Scientist: The target is an MmcQ-like protein from Rhodanobacteraceae.

Target sequence: MTSKQAHGLTAIQLDALCGKWPGVTRDIKWGADLVFSVGGKMFAVTPSDGSEGGRLSCKVADERFLELTDQPGVIPAPYMARAHWISITEPRRFSTAELEMFILDAYILVRAKLTKKLQAQLGELPTWKAKK

Starting binder: MTRLERFQEYFDRLAAGRATREELEEVLRLIGGAMKQLHDMLGVDLPDSAYRPENITLLAAKDGTVTIELAGMVYPFTRKPAVNMVDFWLKSQ

The two are predicted to dock like this:
């Protein structure tokens, strides 16, 4: 059963989801954003203090960018739209599971564009359903 | 004055329509550097020349927004995001 959240995934929940995935690092950038990266390439961003209603920005598949940004509460990510990033400005429109899948997909997409040497060093891809 | 403090002053003068040519060029150089840094972290594949001041078009709006056109995309900068991105880039140099 999916749970209803007022602000989507908190920074703590997001870190608990993806912080231990192979090669993930996290940093505060631009003064206030918690940024998750794999192999030095960003895949997800949220305000570190949970502001902006828990806004969640992430990489999406190139072919899904237009359909996703056509939905209410989803816009092209500021400054990052050329890379086909979206900002989910109203995360309450999505279930927790849907938000988690956005993040897993973003990690997989960004990791897949790293060098083959680096990808091999990272090992197996995480799976969302592995959580019990 | 630090380079970041000069950027803040020049950005404010530019947004008010009062920047000199040299101040405009410095604003573009700093924004271009910050955008290149962001795009590198995102994996955007553009030539380095796209981020040079001579290849960036800038418009200042009366509401204080500075709009940049870079490689065919438009980016509206307000003061705080601009300062934060430039600050982050300068600290990484």
């Amino acid at each position: 059963m999916t749970s209803k959240q007022a602000h989507g995934l908190t920074a703590i929940q997001l870190d608990a989801l993806c912080g231990k995935w192979p090669g993930v690092t996290r940093d505060i950038k631009w003064g206030a954003d918690l940024v998750f990266s794999v192999g030095g390439k960003m895949f997800a961003v949220t305000p570190s203090d949970g502001s902006e209603g828990g806004r969640l920005s992430c990489k999406v598949a190139d072919e899904r960018f237009l359909e996703l940004t056509d939905q209410p509460g989803v816009i092209p990510a500021p400054y990052m739209a050329r890379a086909h990033w979206i900002s989910i400005t109203e995360p309450r429109r999505f279930s927790t599971a849907e938000l988690e899948m956005f993040i897993l997909d973003a990690y997989i997409l960004v990791r897949a564009k790293l060098t083959k040497k680096l990808q091999a060093q990272l090992g197996e891809l995480p799976t969302w359903k592995a959580k019990k | 004055m630090t380079r970041l403090e000069r950027f803040q002053e020049y950005f404010d003068r530019l947004a008010a329509g009062r920047a000199t040519r040299e101040e405009l060029e410095e604003v573009l150089r700093l924004i271009g550097g910050a955008m290149k840094q962001l795009h590198d972290m995102l994996g955007v594949d553009l030539p380095d020349s796209a981020y040079r001041p001579e290849n960036i078009t800038l418009l200042a709006a009366k509401d204080g927004t500075v709009t940049i056109e870079l490689a065919g995309m438009v980016y509206p900068f307000t003061r705080k995001p601009a300062v934060n991105m430039v600050d982050f880039w300068l600290k990484s140099q």

Colleague: Every structure and binding effect here is a computed prediction, not a measurement.

Scientist: Should I expect A71V, P76D, M85A and F88M together to leave binding intact, or change it?

Colleague: Change it, much for the worse: no reliable complex is predicted. Originally, binder Ala71 and Pro76 hydrogen-bond through their backbones to target Arg82 and Tyr79, while binder Met85 and Phe88 rest against target Trp30. No single mutation can be blamed.

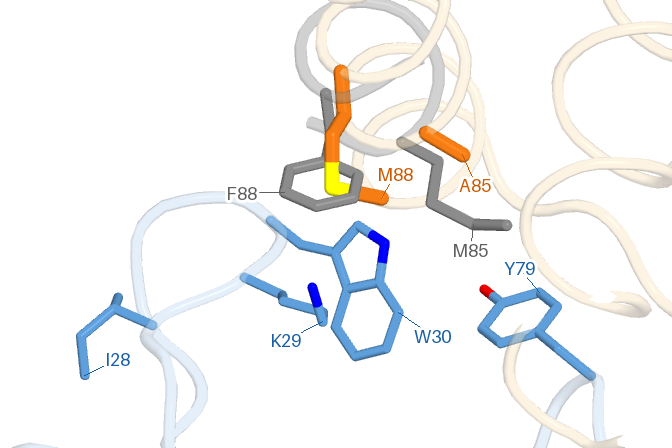
F88M and M85A near target Lys29, Trp30 and Tyr79, with old side chains gray, new ones orange and target residues blue. Dashes in these pictures mark polar contacts in a single prediction; the description keeps to bonds found in a majority of the models.

Scientist: Do M35G, M41L, A71V and F77W make the binder stickier?

Colleague: No, far less sticky in the prediction, with no dependable placement. Binder Met41 normally touches target Lys29 and forms a backbone hydrogen bond with target Met42. Glycine could also loosen the binder's second helix, but the effects are inseparable.

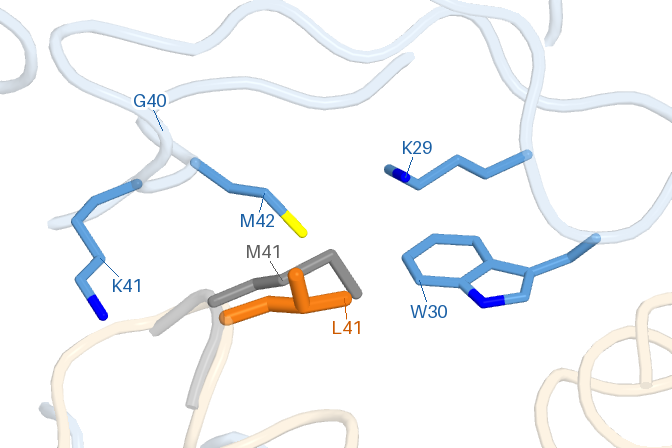
M41L beside target Lys29 and Met42.

Scientist: What happens to affinity with L38W, L46Y, A71W and F88L?

Colleague: Predicted affinity falls sharply, and the docking becomes uncertain. Binder Leu38, on the second helix, sits among target Trp30, Met42, Tyr79 and Met80. Three mutations add aromatic bulk, so crowding is plausible.

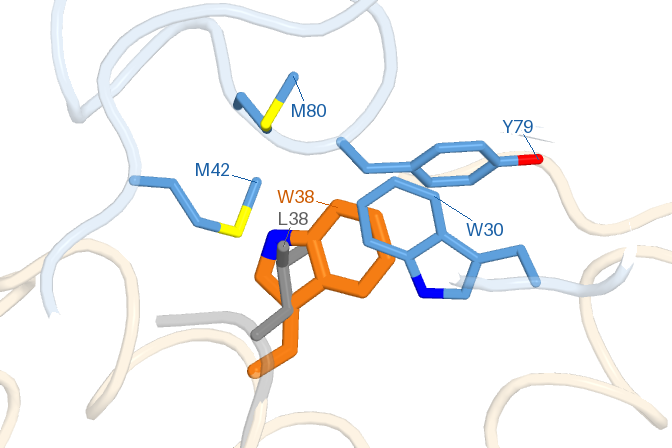
L38W among target Trp30, Met42, Tyr79 and Met80.

Scientist: Do L38F, M41L, L46R and M85Y bring stronger binding than the running best, still the starting design?

Colleague: No, modelled binding weakens greatly, leaving no trustworthy complex. Several greasy contacts change at once, and L46R puts a positive charge where the binder's loop meets target Arg82. Any of these could contribute.

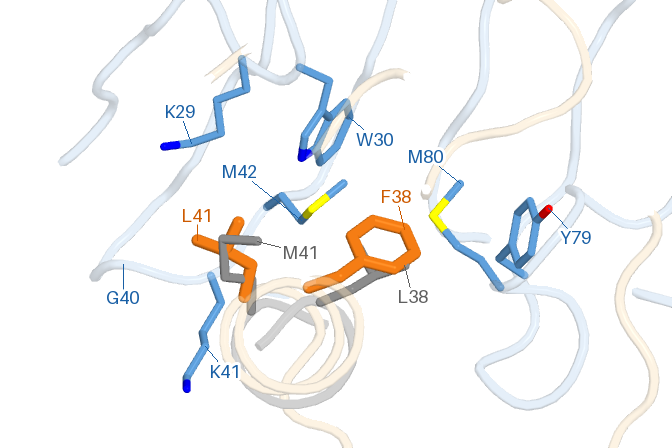
L38F and M41L near target Trp30, Met42 and Met80.

Scientist: Up, down or flat: how does M85R affect binding?

Colleague: Far down, with no convincing complex predicted. Met85, on the binder's third helix, lies against target Trp30 and Tyr79. Those rings probably suit a flexible, nonpolar neighbor better than a charged one.

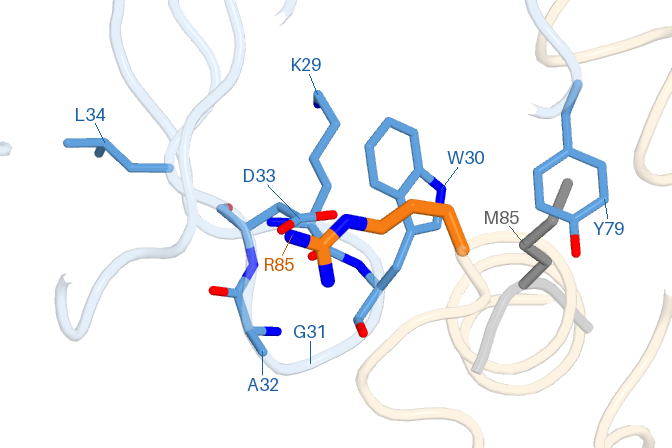
M85R laid onto the earlier pose, near target Trp30 and Tyr79.

Scientist: Would L42M preserve binding, or change it?

Colleague: Change it for the worse, by prediction. On the binder's second helix, either side chain reaches target Met42, Met80, Ala83 and Trp85, so the contacts don't explain the loss. Perhaps branched leucine fills this hydrophobic patch more snugly.

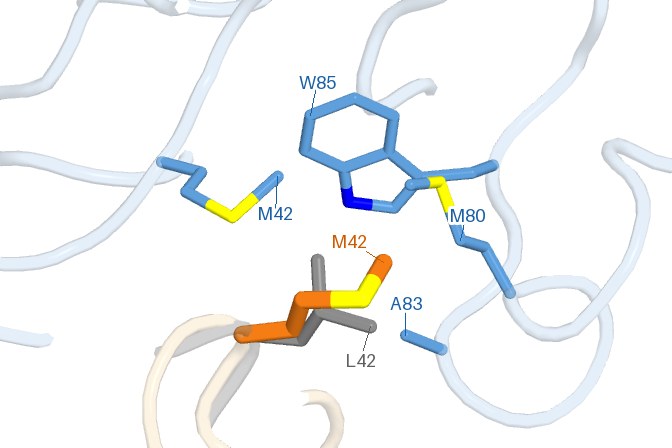
L42M among target Met42, Met80, Ala83 and Trp85.

Scientist: Does L46V make it stickier?

Colleague: No, it is predicted to be about equally sticky. The smaller valine still touches target Arg82 from the binder's loop, suggesting leucine's extra reach adds little. Leu46 stays.

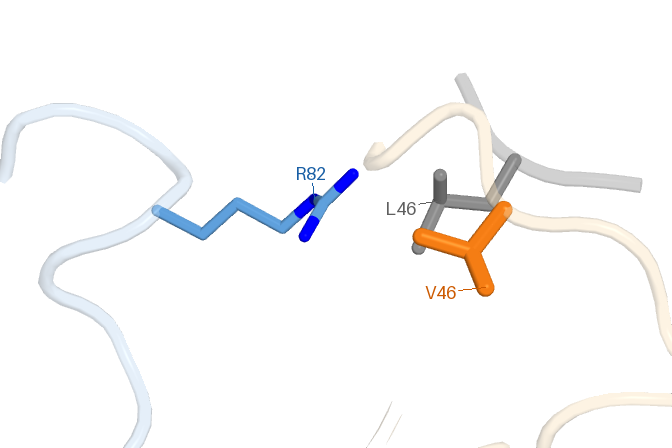
L46V beside target Arg82.

Scientist: How does affinity respond to M73F, N84K, M85R and F88D?

Colleague: Computed affinity drops steeply, and the binder finds no settled position. Its Met73 originally touches target Ala81 and Arg82, and its Asn84 hydrogen-bonds to the backbone of target Trp30. M85R was very damaging alone, so the others can't be judged.

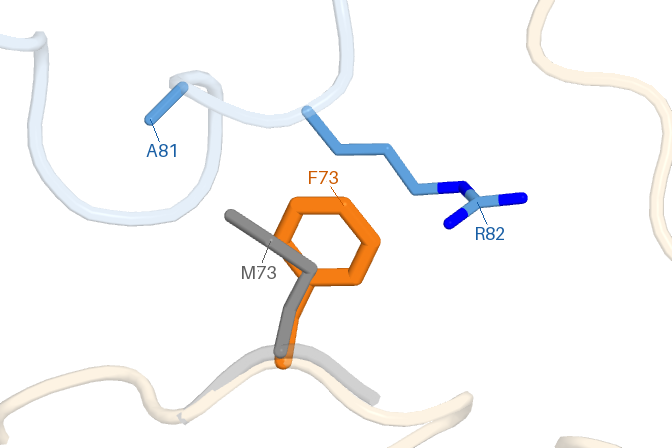
M73F beside target Ala81 and Arg82.

Scientist: Does M85V bind more strongly than the running best?

Colleague: No, predicted binding is far weaker, without a credible complex. Valine is nonpolar but short, and less comfortable in a helix. Since arginine also fares badly, contact with target Trp30 and Tyr79 seems to need both methionine's reach and its greasiness.

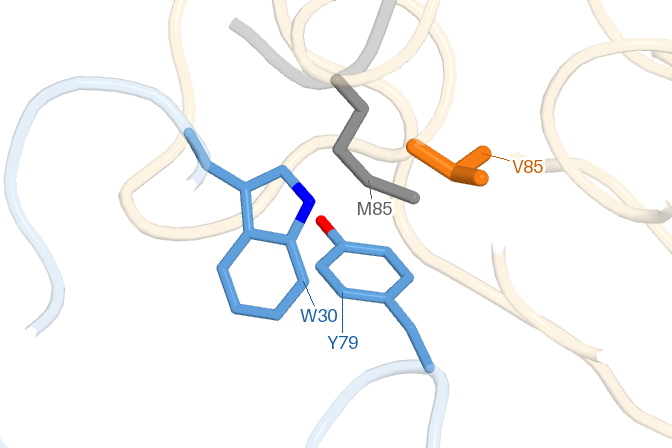
M85V laid onto the earlier pose, near target Trp30 and Tyr79.

Scientist: Up, down or flat for L38W alone?

Colleague: Well down in the prediction, which offers no reliable docking. The space leucine occupies among target Trp30, Met42, Tyr79 and Met80 probably can't accommodate a double ring. This could by itself account for the earlier mutant containing L38W.

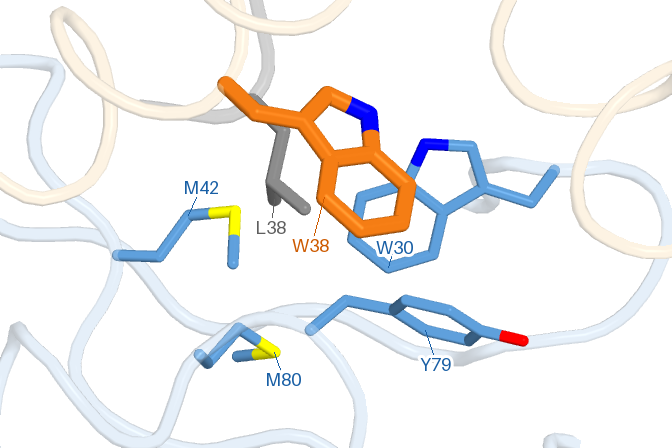
L38W amid target Trp30, Met42, Tyr79 and Met80.

Scientist: Should I expect F88T to leave binding intact?

Colleague: Expect a change for the better. Like phenylalanine, threonine on the binder's third helix touches target Lys29 and Trp30, but it adds a hydrogen bond to that tryptophan's backbone. A small side chain with a hydroxyl seems to suit this loop edge. This mutant becomes the running best.

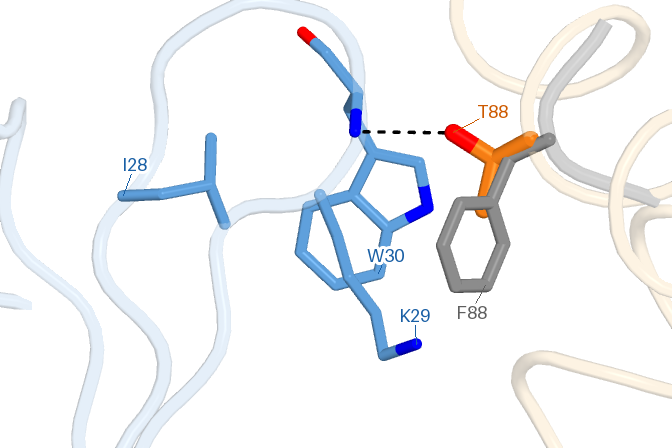
F88T beside target Lys29 and Trp30.

Scientist: With Thr88 in place, does L38H make it stickier?

Colleague: No, much less sticky, as modelled. Histidine still meets target Trp30, Tyr79 and Met80 but loses target Met42. A flat, polar ring is probably a poor substitute for leucine in these greasy surroundings.

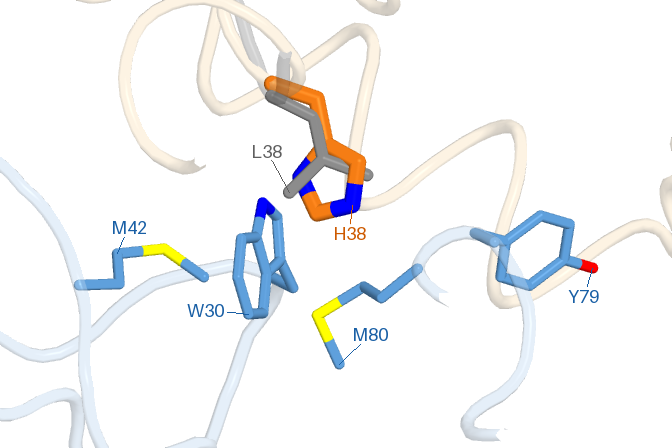
L38H among target Trp30, Met42, Tyr79 and Met80.

Scientist: What happens to affinity with D40E, L42E, L46V and M85Q?

Colleague: Predicted affinity plunges, and no arrangement is dependable. Binder Asp40 had a backbone hydrogen bond to target Lys41. L42E would put a charge into the hydrophobic patch by target Trp85, and M85Q makes a sensitive binder position polar. Both are suspects, neither isolated.

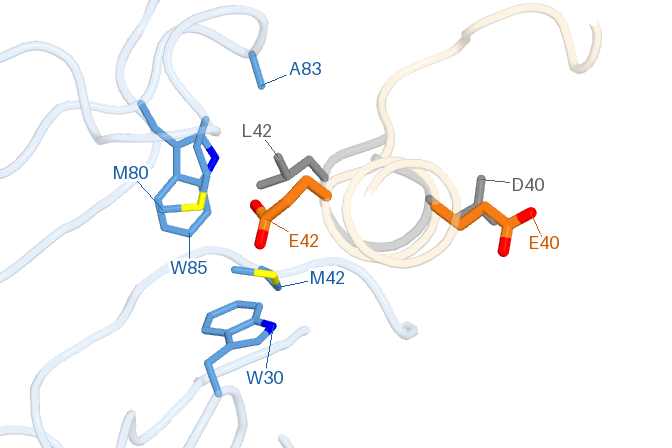
L42E and D40E laid onto the earlier pose, with target Met42, Met80 and Trp85.

Scientist: Do H39K, M73Q, F77W and P81M bring stronger binding than the running best?

Colleague: No, computed binding weakens greatly, with the docking unresolved. Binder His39 and Met73 were next to target Arg82, which lysine might repel. Binder Phe77 and Pro81 leaned on target Tyr79, where larger replacements might crowd. The cause remains open.

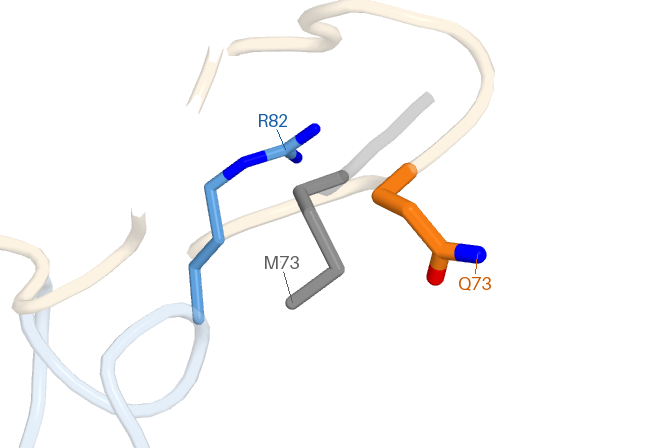
M73Q laid onto the earlier pose, beside target Arg82.

Scientist: Up, down or flat for M73E?

Colleague: Up, in the prediction. Glutamate on the binder's third strand keeps methionine's contact with target Arg82, and its negative charge plausibly complements the arginine. Binder Tyr75 gains a hydrogen bond to that arginine, and binder Val44 takes up contact with it as Leu46 lets go. M73E joins F88T in the running best.

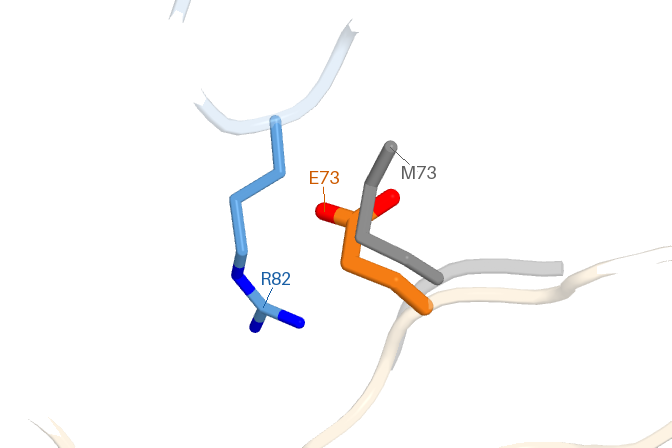
M73E beside target Arg82.

Scientist: Would M35V, A71I, E73L and T78V leave binding intact, or change it?

Colleague: Change it, with a large predicted loss. Binder Val35 gains contact with target Tyr79, and binder Leu73 with target Ala81, while binder His39 hydrogen-bonds to that tyrosine's backbone. But hydrogen bonds disappear from binder Asp40 and Met41 to target Lys41 and Met42, and from binder positions 71 and 75 to target Arg82. The new contacts apparently don't compensate, though no mutation is singled out.

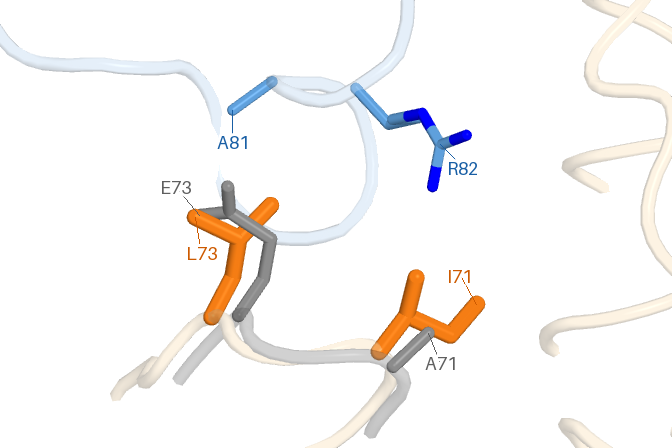
E73L and A71I near target Ala81 and Arg82, with the old binder laid onto the new pose.

Scientist: Is the I56V mutant stickier?

Colleague: No, predicted stickiness is about the same. Neither side chain in this binder loop makes lasting contact with the target, which fits the result. Ile56 stays.

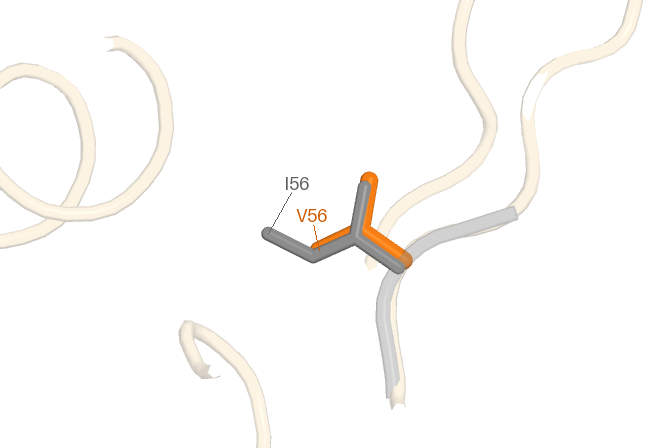
I56V, with no target residue close enough to draw.

Scientist: What happens to affinity with H39F, A60E, T65I and P81V?

Colleague: Predicted affinity rises. Binder His39 only grazed target Arg82, whereas phenylalanine lies against it, as aromatic rings often do with arginine. Binder Val81 keeps proline's contact with target Tyr79, and binder positions 60 and 65 stay off the interface. Meanwhile, binder Leu38 and Met85 lose target Tyr79, and binder Met41 loses target Trp30. Phe39 is a tempting explanation, but the credit belongs to the set, and all four carry forward.

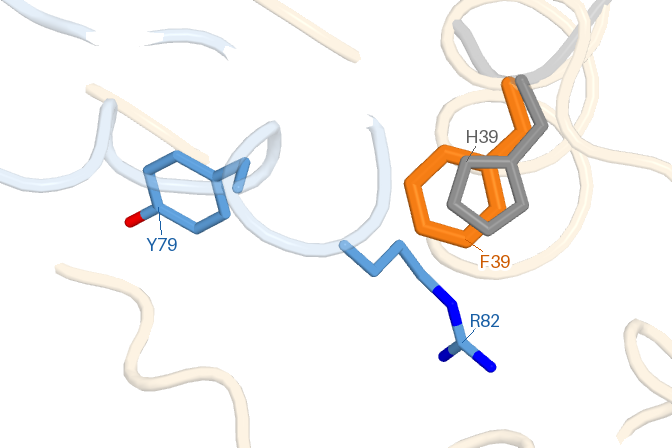
H39F near target Tyr79 and Arg82.

Scientist: Does L38V bring stronger binding than this running best?

Colleague: No, modelled binding weakens. Valine keeps target Trp30 but no longer reaches target Met42 or Met80. With the ring substitutions also faring badly, binder position 38 seems to need leucine's size and shape.

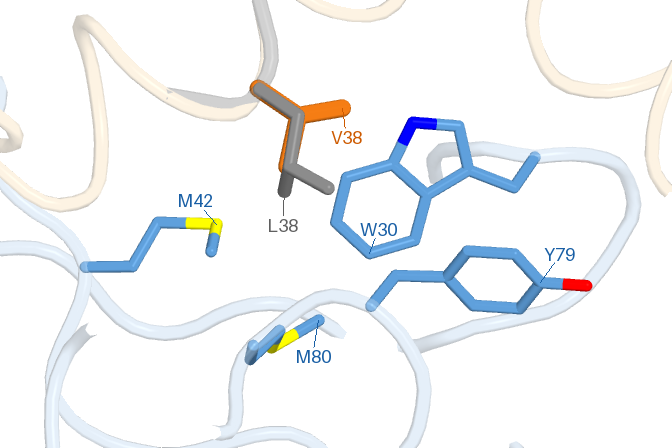
L38V with target Trp30, Met42, Tyr79 and Met80.

Scientist: Which design is best overall?

Colleague: The one carrying H39F, A60E, T65I, M73E, P81V and F88T. Its interface is confidently modelled, and it is predicted to bind far better than the start.

Final sequence: MTRLERFQEYFDRLAAGRATREELEEVLRLIGGAMKQLFDMLGVDLPDSAYRPENITLLEAKDGIVTIELAGEVYPFTRKVAVNMVDTWLKSQ

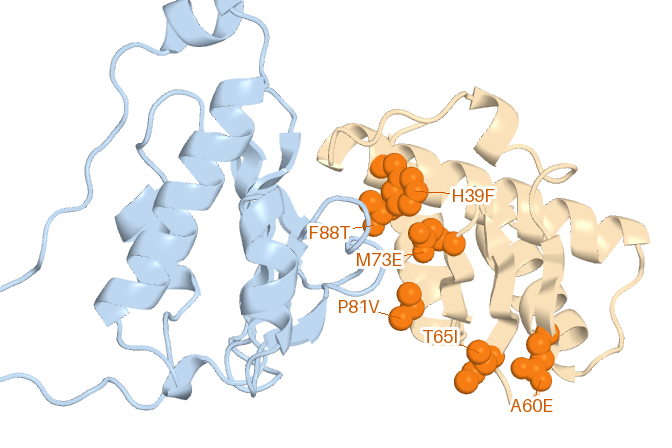
The final complex, target pale blue and binder pale orange, with side chains that differ from the start as orange spheres.

Scientist: So what does this target want from a binder?

Colleague: The predictions favor a closely fitted hydrophobic center: binder Leu38 and Leu42 against target Met42 and Met80, and binder Met85 against target Trp30. Around it, binder Asp40 and Met41 make backbone hydrogen bonds to target Lys41 and Met42, as do binder Ala71 and Pro76 to target Arg82 and Tyr79.

At the edges, they favor small polar side chains, binder Thr88 and Asn84, bonding to the backbone of target Trp30. Target Arg82 suits an acidic residue at binder position 73, a hydrogen bond from binder Tyr75, and possibly an aromatic ring at 39. Target Tyr79 is met by binder Tyr75, Phe77 and Val81.

Binder positions 46 and 56 tolerate valine. The predictions argue against rings or a shorter side chain at binder position 38, methionine at 42, and charged or short side chains at 85.